# Tuning a minibinder against a DUF86 domain-containing protein

The target is a DUF86 domain-containing protein: MSFEKLFVLKKLNQLQDYIDELKDLLDKNSNKAILSNSGKMHIAERLLQLISDIMVDINQHFIKELNLKMVEDFQSTFYTLGDNNILQKKFAIKIAPVVGIRNRLVHRYEELDKKIFVEKLRDNYKDFYKYIKLINKYIKK

The starting minibinder is: MSEEERERERRREKVREILEDPDKRKAAIRFLKEMGFSPKTREEAEDSLLFWFTLVEGNPKSQKYFAEYIEEVIAEEQ

Predicted complex (target, then binder):
């Protein structure tokens, strides 16, 4: 297994653990329960931030190791992976905005609609598992 | 008004203009469903599209993709 594959596999394991924590939170709590409990909301927000940051780290690793086109922002790293068939193009478009959520949570320029945030997490968190599946498929080649 | 508030108002105005046009509104709702939203009313569609535009603020590729998507869906229906 190459040096760069070991880095990605380690990051995918960490990513899997955070997604599992998010799934557990969502399985044990209704949207109303999360929205009405600041502790649970903070956990969801922190897990989303960690998940987003690990995916960007993986994306940037591929861009560097494969000498792909450098990009100016973290969202665009997903598009670069889509353009290079590491991710499916439509999936890259769907998942890239996760960085926008992360940026709003960290910088707090503008409060996000928390109801939409929680609804979107519940309805779409399986996309993070799909990201792991697609990256694994690519590196096993 | 702060620059952040001015940007938010510009995004809201853009969303309203899109949703006022019935052809663009239909295409935008389809786009939102593909992006993982489930708007059930026009108000929810407005809120969801504003949320999406907030997330992709400053990313020209995402905004270009949206614009092209809208044009393609409208063209398909003609």
């Amino acid at each position: 297994m190459s040096f760069e594959k070991l880095f990605v596999l380690k990051k995918l394991n960490q990513l899997q653990d955070y997604i599992d924590e998010l799934k557990d939170l969502l399985d044990k709590n209704s949207n109303k329960a999360i929205l009405s409990n600041s502790g649970k909301m903070h956990i969801a927000e922190r897990l989303l931030q960690l998940i987003s940051d690990i995916m960007v780290d993986i994306n940037q690793h591929f861009i560097k190791e494969l000498n792909l086109k450098m990009v100016e922002d973290f969202q665009s790293t997903f598009y670069t992976l889509g353009d290079n068939n590491i991710l499916q193009k439509k999936f890259a478009i769907k998942i890239a905005p996760v960085v926008g959520i992360r940026n709003r949570l960290v910088h707090r320029y503008e409060e996000l609609d928390k109801k939409i945030f929680v609804e979107k997490l519940r309805d779409n968190y399986k996309d993070f598992y799909k990201y792991i599946k697609l990256i694994n498929k690519y590196i096993k080649k | 008004m702060s620059e952040e508030e001015r940007e938010r108002e510009r995004r809201r105005e853009k969303v309203r203009e899109i949703l006022e046009d019935p052809d663009k509104r239909k295409a935008a709702i389809r786009f939102l469903k593909e992006m993982g939203f489930s708007p059930k009313t026009r108000e929810e569609a407005e809120d969801s599209l504003l949320f999406w535009f907030t997330l992709v603020e400053g990313n020209p590729k995402s905004q270009k993709y949206f614009a092209e998507y809208i044009e393609e869906v409208i063209a398909e229906e003609q």

All structures and outcomes here are computational predictions, with nothing measured at the bench.

## 1. M35->F/F37->S

The binder with M35->F/F37->S is a far weaker predicted hit than the starting design. In the binder's second helix, M35 lies against the target's I93 and K94 and makes a backbone hydrogen bond to K120. Phenylalanine keeps only the K94 contact. In the following loop, S37 trades F37's packing against target I116 and K120 for a hydrogen bond to K120, probably a poor exchange for buried nonpolar surface.

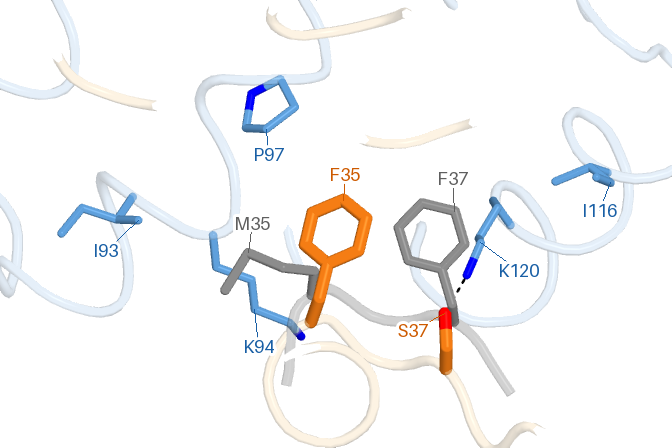
M35->F/F37->S, with old side chains in gray, new ones in orange, and target I93, K94, I116 and K120 in blue. These views use one predicted model apiece and draw its polar contacts as dashes; the description keeps to bonds found in a majority of the models.

## 2. R8->E/V56->N

Against the starting design, the R8->E/V56->N variant loses on predicted affinity. Reversing the charge at position 8, in the binder's first helix, moves its salt bridge from target E110 to R108. In the third helix, N56 gives up valine's contact with target P97 and hydrogen-bonds to Q75. The binder's L55 and N59 both lose their hold on Q75, so the new bond may come at its neighbors' expense.

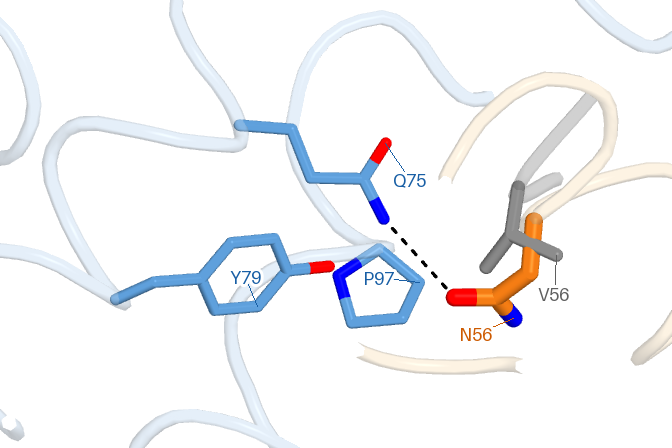
V56->N beside target Q75, Y79 and P97.

## 3. N59->H/K61->Y

The N59->H/K61->Y variant's modelled binding outperforms the starting design. H59, in the loop before the binder's fourth helix, keeps asparagine's hydrogen bond to target D73 and its contact with Q75, while adding a bond to S76 and packing against Y79. Within that helix, K61 touched only target Y79, whereas Y61 also reaches I93 and hydrogen-bonds to D83.

Rings with polar groups seem to suit this mixed surface, though neither substitution can take the credit alone. Both carry forward in the best design so far.

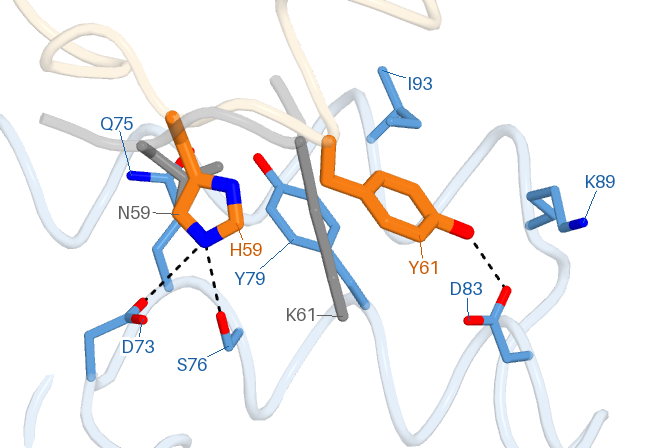
N59->H/K61->Y among target D73, Q75, S76, Y79, D83 and I93.

## 4. E4->G/R8->Y

There is reason to expect that E4->G/R8->Y makes binding weaker than for the best design so far. The binder's E4 rests against target Y109 and E110 and hydrogen-bonds to the E110 backbone, while R8 pairs with that residue's charge. Neither replacement holds a steady contact, and glycine may also loosen the first helix.

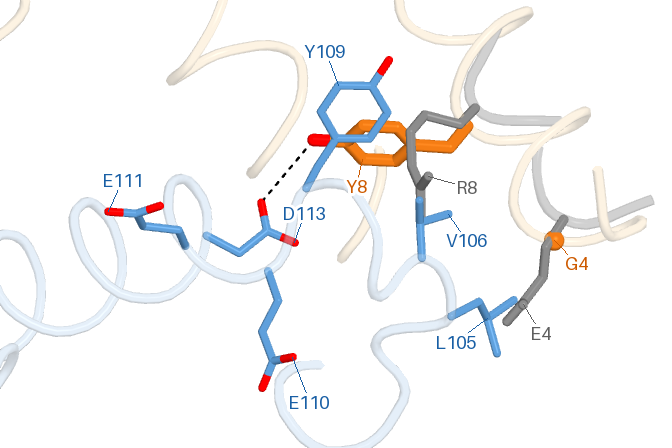
E4->G/R8->Y near target Y109, E110 and E111.

## 5. M35->D/D47->W

With M35->D/D47->W in place, predicted binding is far weaker than for the best design so far. The binder cannot be placed reliably, so there are no new contacts to interpret. Aspartate is plausibly a poor stand-in for methionine beside the target's nonpolar I93. The bulky tryptophan, replacing a third-helix residue that only grazed target I116, could also contribute.

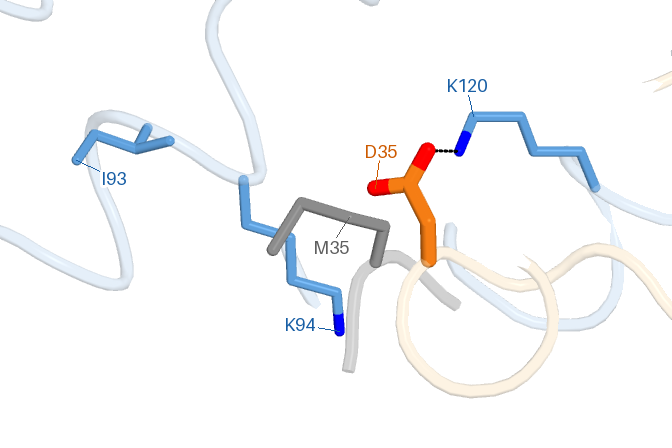
M35->D with target I93, K94 and K120.

## 6. L55->F/E57->D

The binder carrying L55->F/E57->D is predicted to be a much weaker hit than the best design so far. L55, in the third helix, nestles against target P97, G100 and I101. Phenylalanine leaves P97 for R104, suggesting that the ring is too large for the spot. In the adjoining loop, the shorter D57 keeps the salt bridge to target R104 but loses E57's packing there and its hydrogen bond to N103.

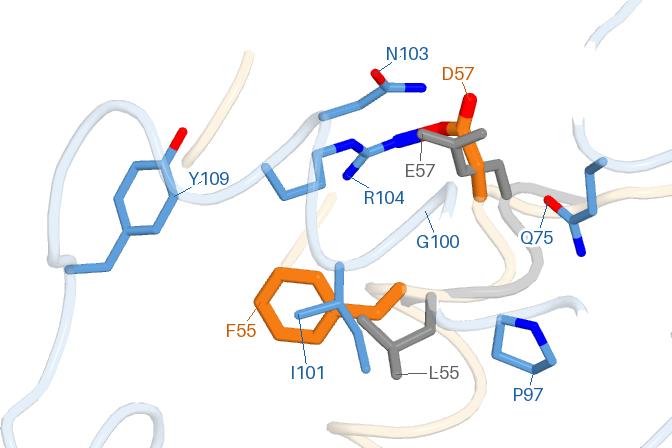
L55->F/E57->D beside target P97, G100, I101, N103 and R104.

## 7. R11->F/F37->G

Against the best design so far, R11->F/F37->G loses on computed affinity. In the first helix, F11 removes a likely repulsion from target R104, but also the salt bridge to E110. G37 has no side chain to cover target I116 and K120, and the binder's F51 slips away from D113 and F117. The ring at 37 may help organize this whole patch.

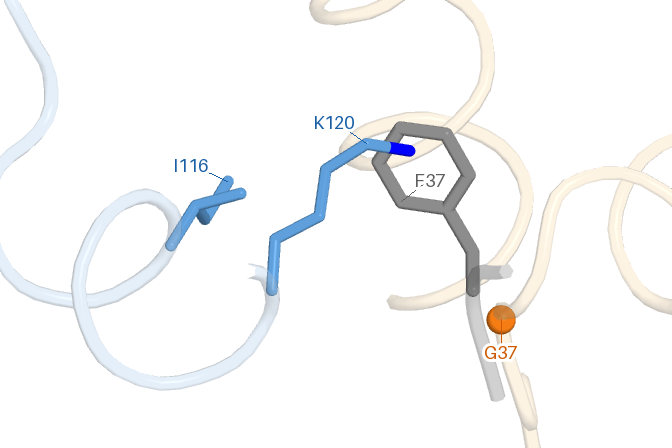
F37->G next to target I116 and K120.

## 8. E4->Q/R8->Y

The E4->Q/R8->Y variant's predicted binding falls short of the best design so far. Q4 avoids the like-charge pairing with target E110, but abandons the contacts with Y109 and E110 and only brushes H107. Y8 this time touches and hydrogen-bonds to target E110, in place of arginine's salt bridge. The neutral pair apparently grips this target loop less well.

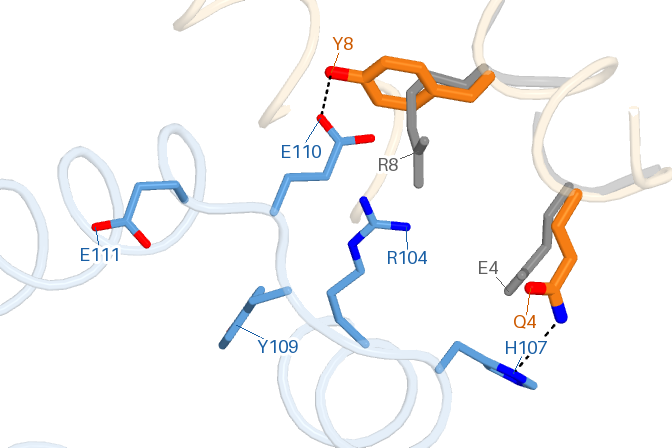
E4->Q/R8->Y near target H107, Y109 and E110.

## 9. F51->L/H59->L

F51->L/H59->L is expected to make binding far weaker than for the best design so far. From the third helix, F51 spreads across target L112, D113, I116 and F117, while leucine reaches just L105 and I116. L59 stays near target D73 and Q75, but cannot make histidine's hydrogen bonds and loses Y79. Either loss could matter.

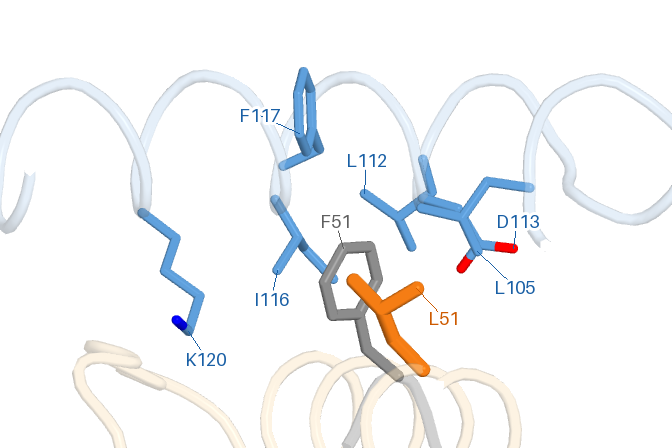
F51->L among target L105, L112, D113, I116 and F117.

## 10. F51->R/V56->F

With F51->R/V56->F, modelled binding is much weaker than for the best design so far. No trustworthy arrangement of the complex emerges, so any explanation is tentative. Arginine would bring a charge to F51's largely nonpolar site, and phenylalanine may crowd the place where V56 meets target P97.

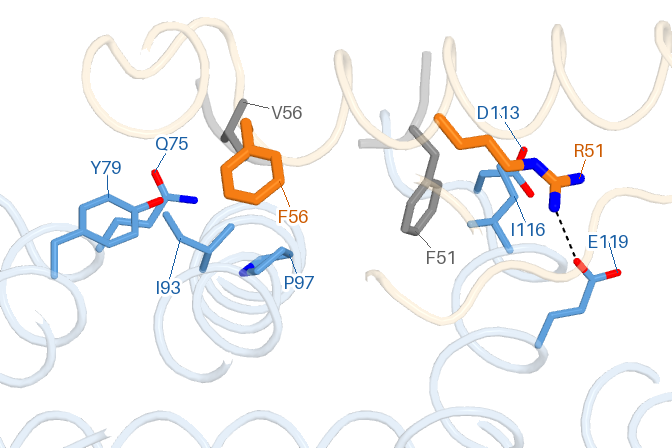
F51->R/V56->F with target Q75, P97, D113 and I116.

## 11. D47->A/E57->F

The binder with D47->A/E57->F is a weaker predicted hit than the best design so far. A47 picks up target L112, and the binder's E44 gains a salt bridge to K115. However, F57 only skims target R104, giving up glutamate's salt bridge there and its bond to N103. The binder's F51 also loses target D113 and I116, and the gains evidently do not cover the losses.

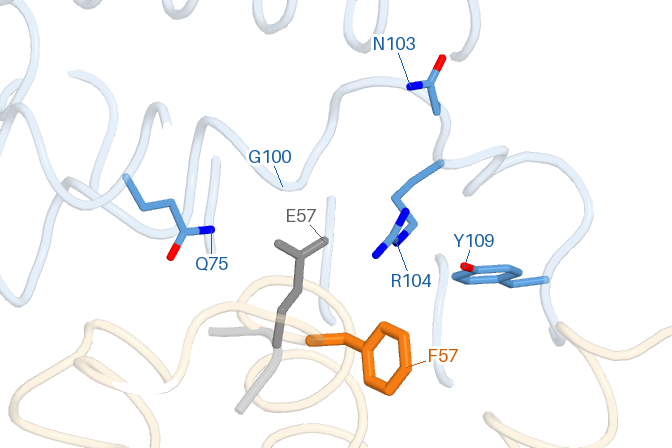
E57->F beside target G100, N103 and R104.

## 12. G36->T/D47->I

Against the best design so far, G36->T/D47->I loses heavily on predicted affinity. T36 keeps the backbone hydrogen bond to target N124 and adds contact with K120, while I47 reaches L112. Meanwhile, the binder's M35 comes off target I93, and F51 comes off D113 and F117. Glycine may allow a loop shape that threonine resists, though the paired substitution leaves this uncertain.

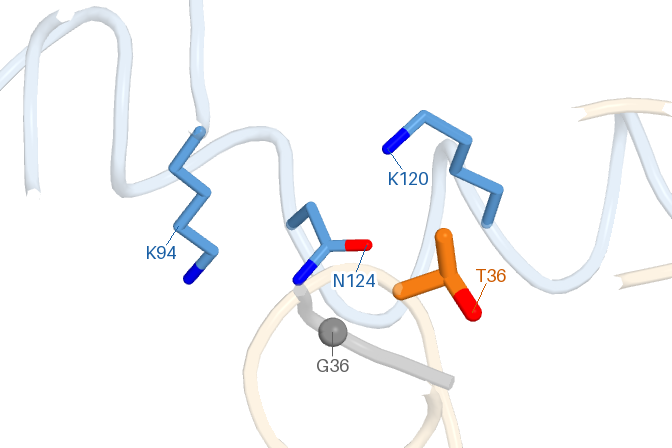
G36->T near target K94, K120 and N124.

## 13. E57->N/Y61->F

The E57->N/Y61->F variant's computed binding roughly matches the best design so far, and neither substitution is kept. F61 loses the hydrogen bond to target D83 but still lies against Y79 and I93, suggesting that the ring matters more than its hydroxyl. N57 gives up the bonds to target N103 and R104, so these appear dispensable here. Their loss alone may therefore not explain earlier results.

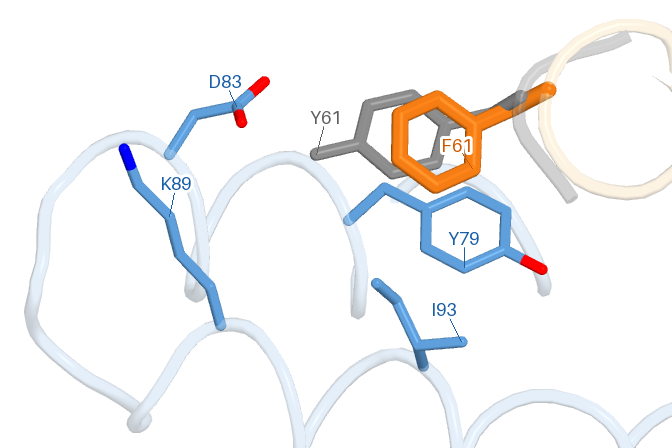
Y61->F beside target Y79, D83 and I93.

## 14. M35->L/Y61->I

There is reason to expect far weaker binding from M35->L/Y61->I than from the best design so far. L35 keeps methionine's target partners, I93, K94 and K120. I61 retains target Y79 but no longer reaches D83 or I93. The contacts point toward the missing ring, although a subtler misfit of the branched leucine remains possible.

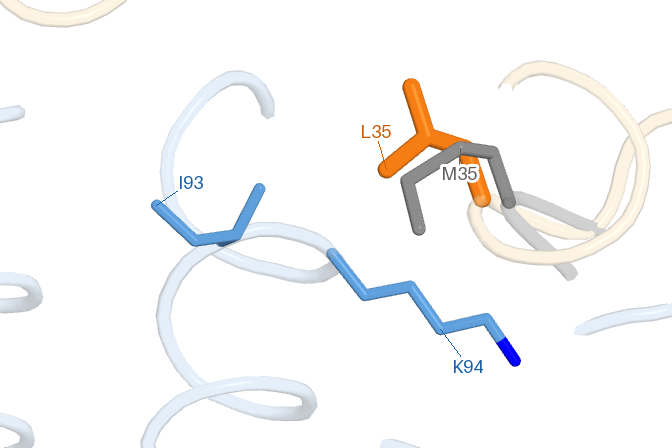
M35->L next to target I93 and K94.

## 15. F51->G/L55->E

With F51->G/L55->E in place, predicted binding is weaker than for the best design so far. G51 loses all of phenylalanine's packing. E55 leaves target P97 and G100 but keeps I101, and forms a salt bridge to K120 and a backbone hydrogen bond to Q75. These polar gains may explain why the drop is milder than in the earlier variants at position 51.

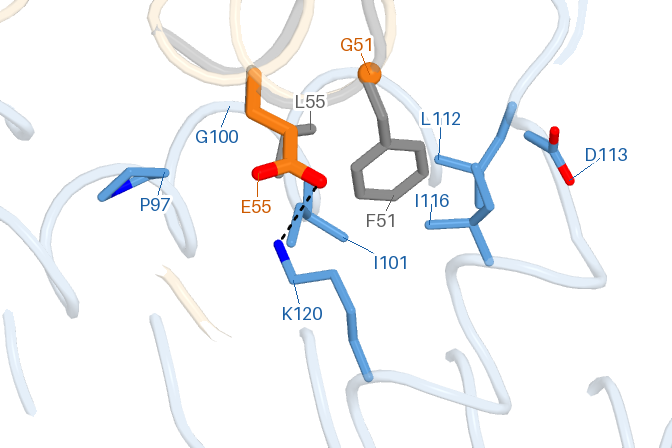
F51->G/L55->E among target P97, I101, L112, I116 and K120.

## 16. F51->W/L55->R

The binder with F51->W/L55->R is a far weaker modelled hit than the best design so far. W51 gains target I101, K120 and a hydrogen bond to the D113 backbone, but loses L112 and F117. R55 moves off target P97 and G100 to pair with D113, which puts it near the positively charged R104. The new bonds apparently cannot offset the added bulk and repulsion.

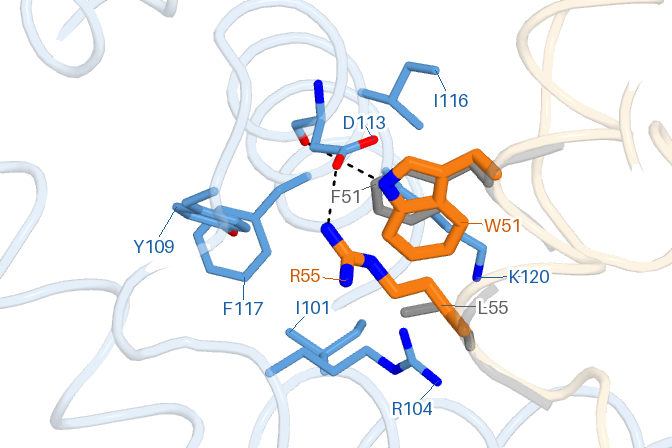
F51->W/L55->R among target I101, R104, D113, I116 and F117.

## 17. L55->Y/E57->A

Against the best design so far, L55->Y/E57->A loses by a wide margin on predicted affinity. Y55 keeps target I101, touches R104 and hydrogen-bonds to D113, but leaves P97 and G100. A57 has no lasting contact to replace glutamate's. Once more, a larger residue at 55 seems unable to sit where leucine does.

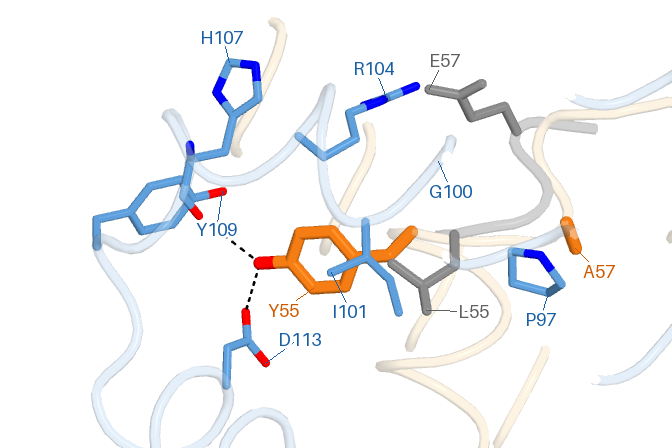
L55->Y/E57->A beside target P97, G100, I101, R104 and D113.

## 18. L55->A/V56->T

The L55->A/V56->T variant's predicted binding outperforms the best design so far, and both substitutions are kept. A55 still touches target P97 and I101, and its backbone now hydrogen-bonds to the backbone of G100. T56, similar in shape to valine, preserves the contact with target P97 and the backbone bond to Q75.

Nearby, the binder's F51 gains target K120 and E57 gains G100, although T54 loses its backbone bond to R104. A small side chain may let the helix settle closer to the target's glycine, but neither substitution is tested alone.

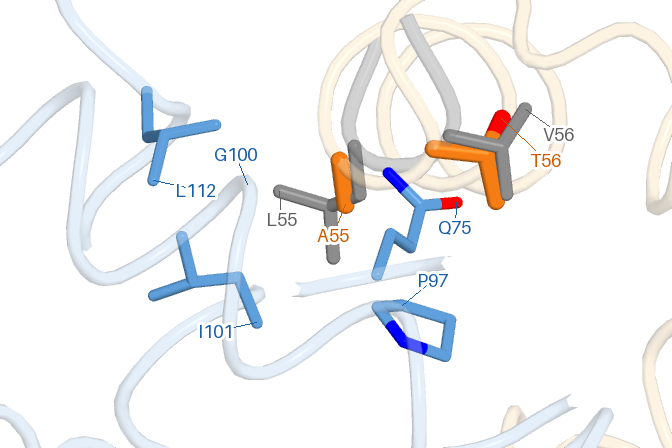
L55->A/V56->T beside target Q75, P97, G100 and I101.

## What this target wants from a binder

The best design overall combines L55->A/V56->T/N59->H/K61->Y. It is predicted to bind better than the start, with a confidently modelled interface.

Its sequence is: MSEEERERERRREKVREILEDPDKRKAAIRFLKEMGFSPKTREEAEDSLLFWFTATEGHPYSQKYFAEYIEEVIAEEQ

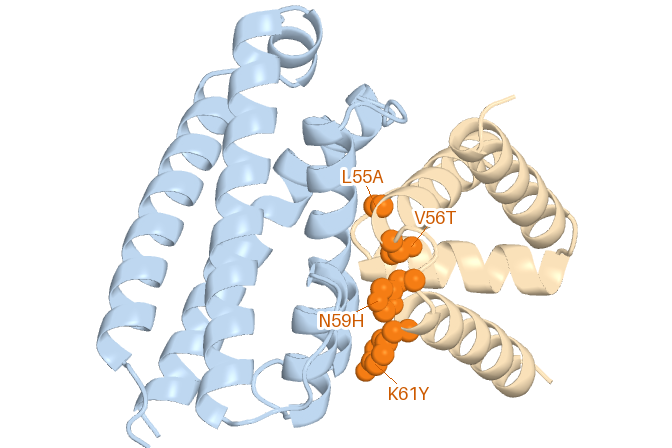
The final complex, with the target in pale blue, the binder in pale orange, and side chains that differ from the start as orange spheres.

Because substitutions come in pairs, preferences at single positions are inferences. The predictions favor a nonpolar center on the binder: M35 against target I93 and K94, F37 against I116 and K120, and F51 against I101, L112, I116 and F117. They also favor keeping glycine at binder position 36 and placing compact residues, A55 and T56, near target P97 and G100.

Around that center, they favor a hydrogen-bonding histidine at binder position 59 for target D73 and S76, and an aromatic ring at 61 for Y79 and I93. The binder's charged E4, R8 and R11 appear worth keeping near target Y109 and E110. Its E57 complements target N103 and R104, though asparagine is tolerated alongside F61.

The predictions disfavor large or charged residues at binder position 55, replacing M35, F37 or F51, and removing the rings at 59 and 61. Variants that gain a hydrogen bond or salt bridge while giving up the central nonpolar packing are repeatedly predicted to bind less well.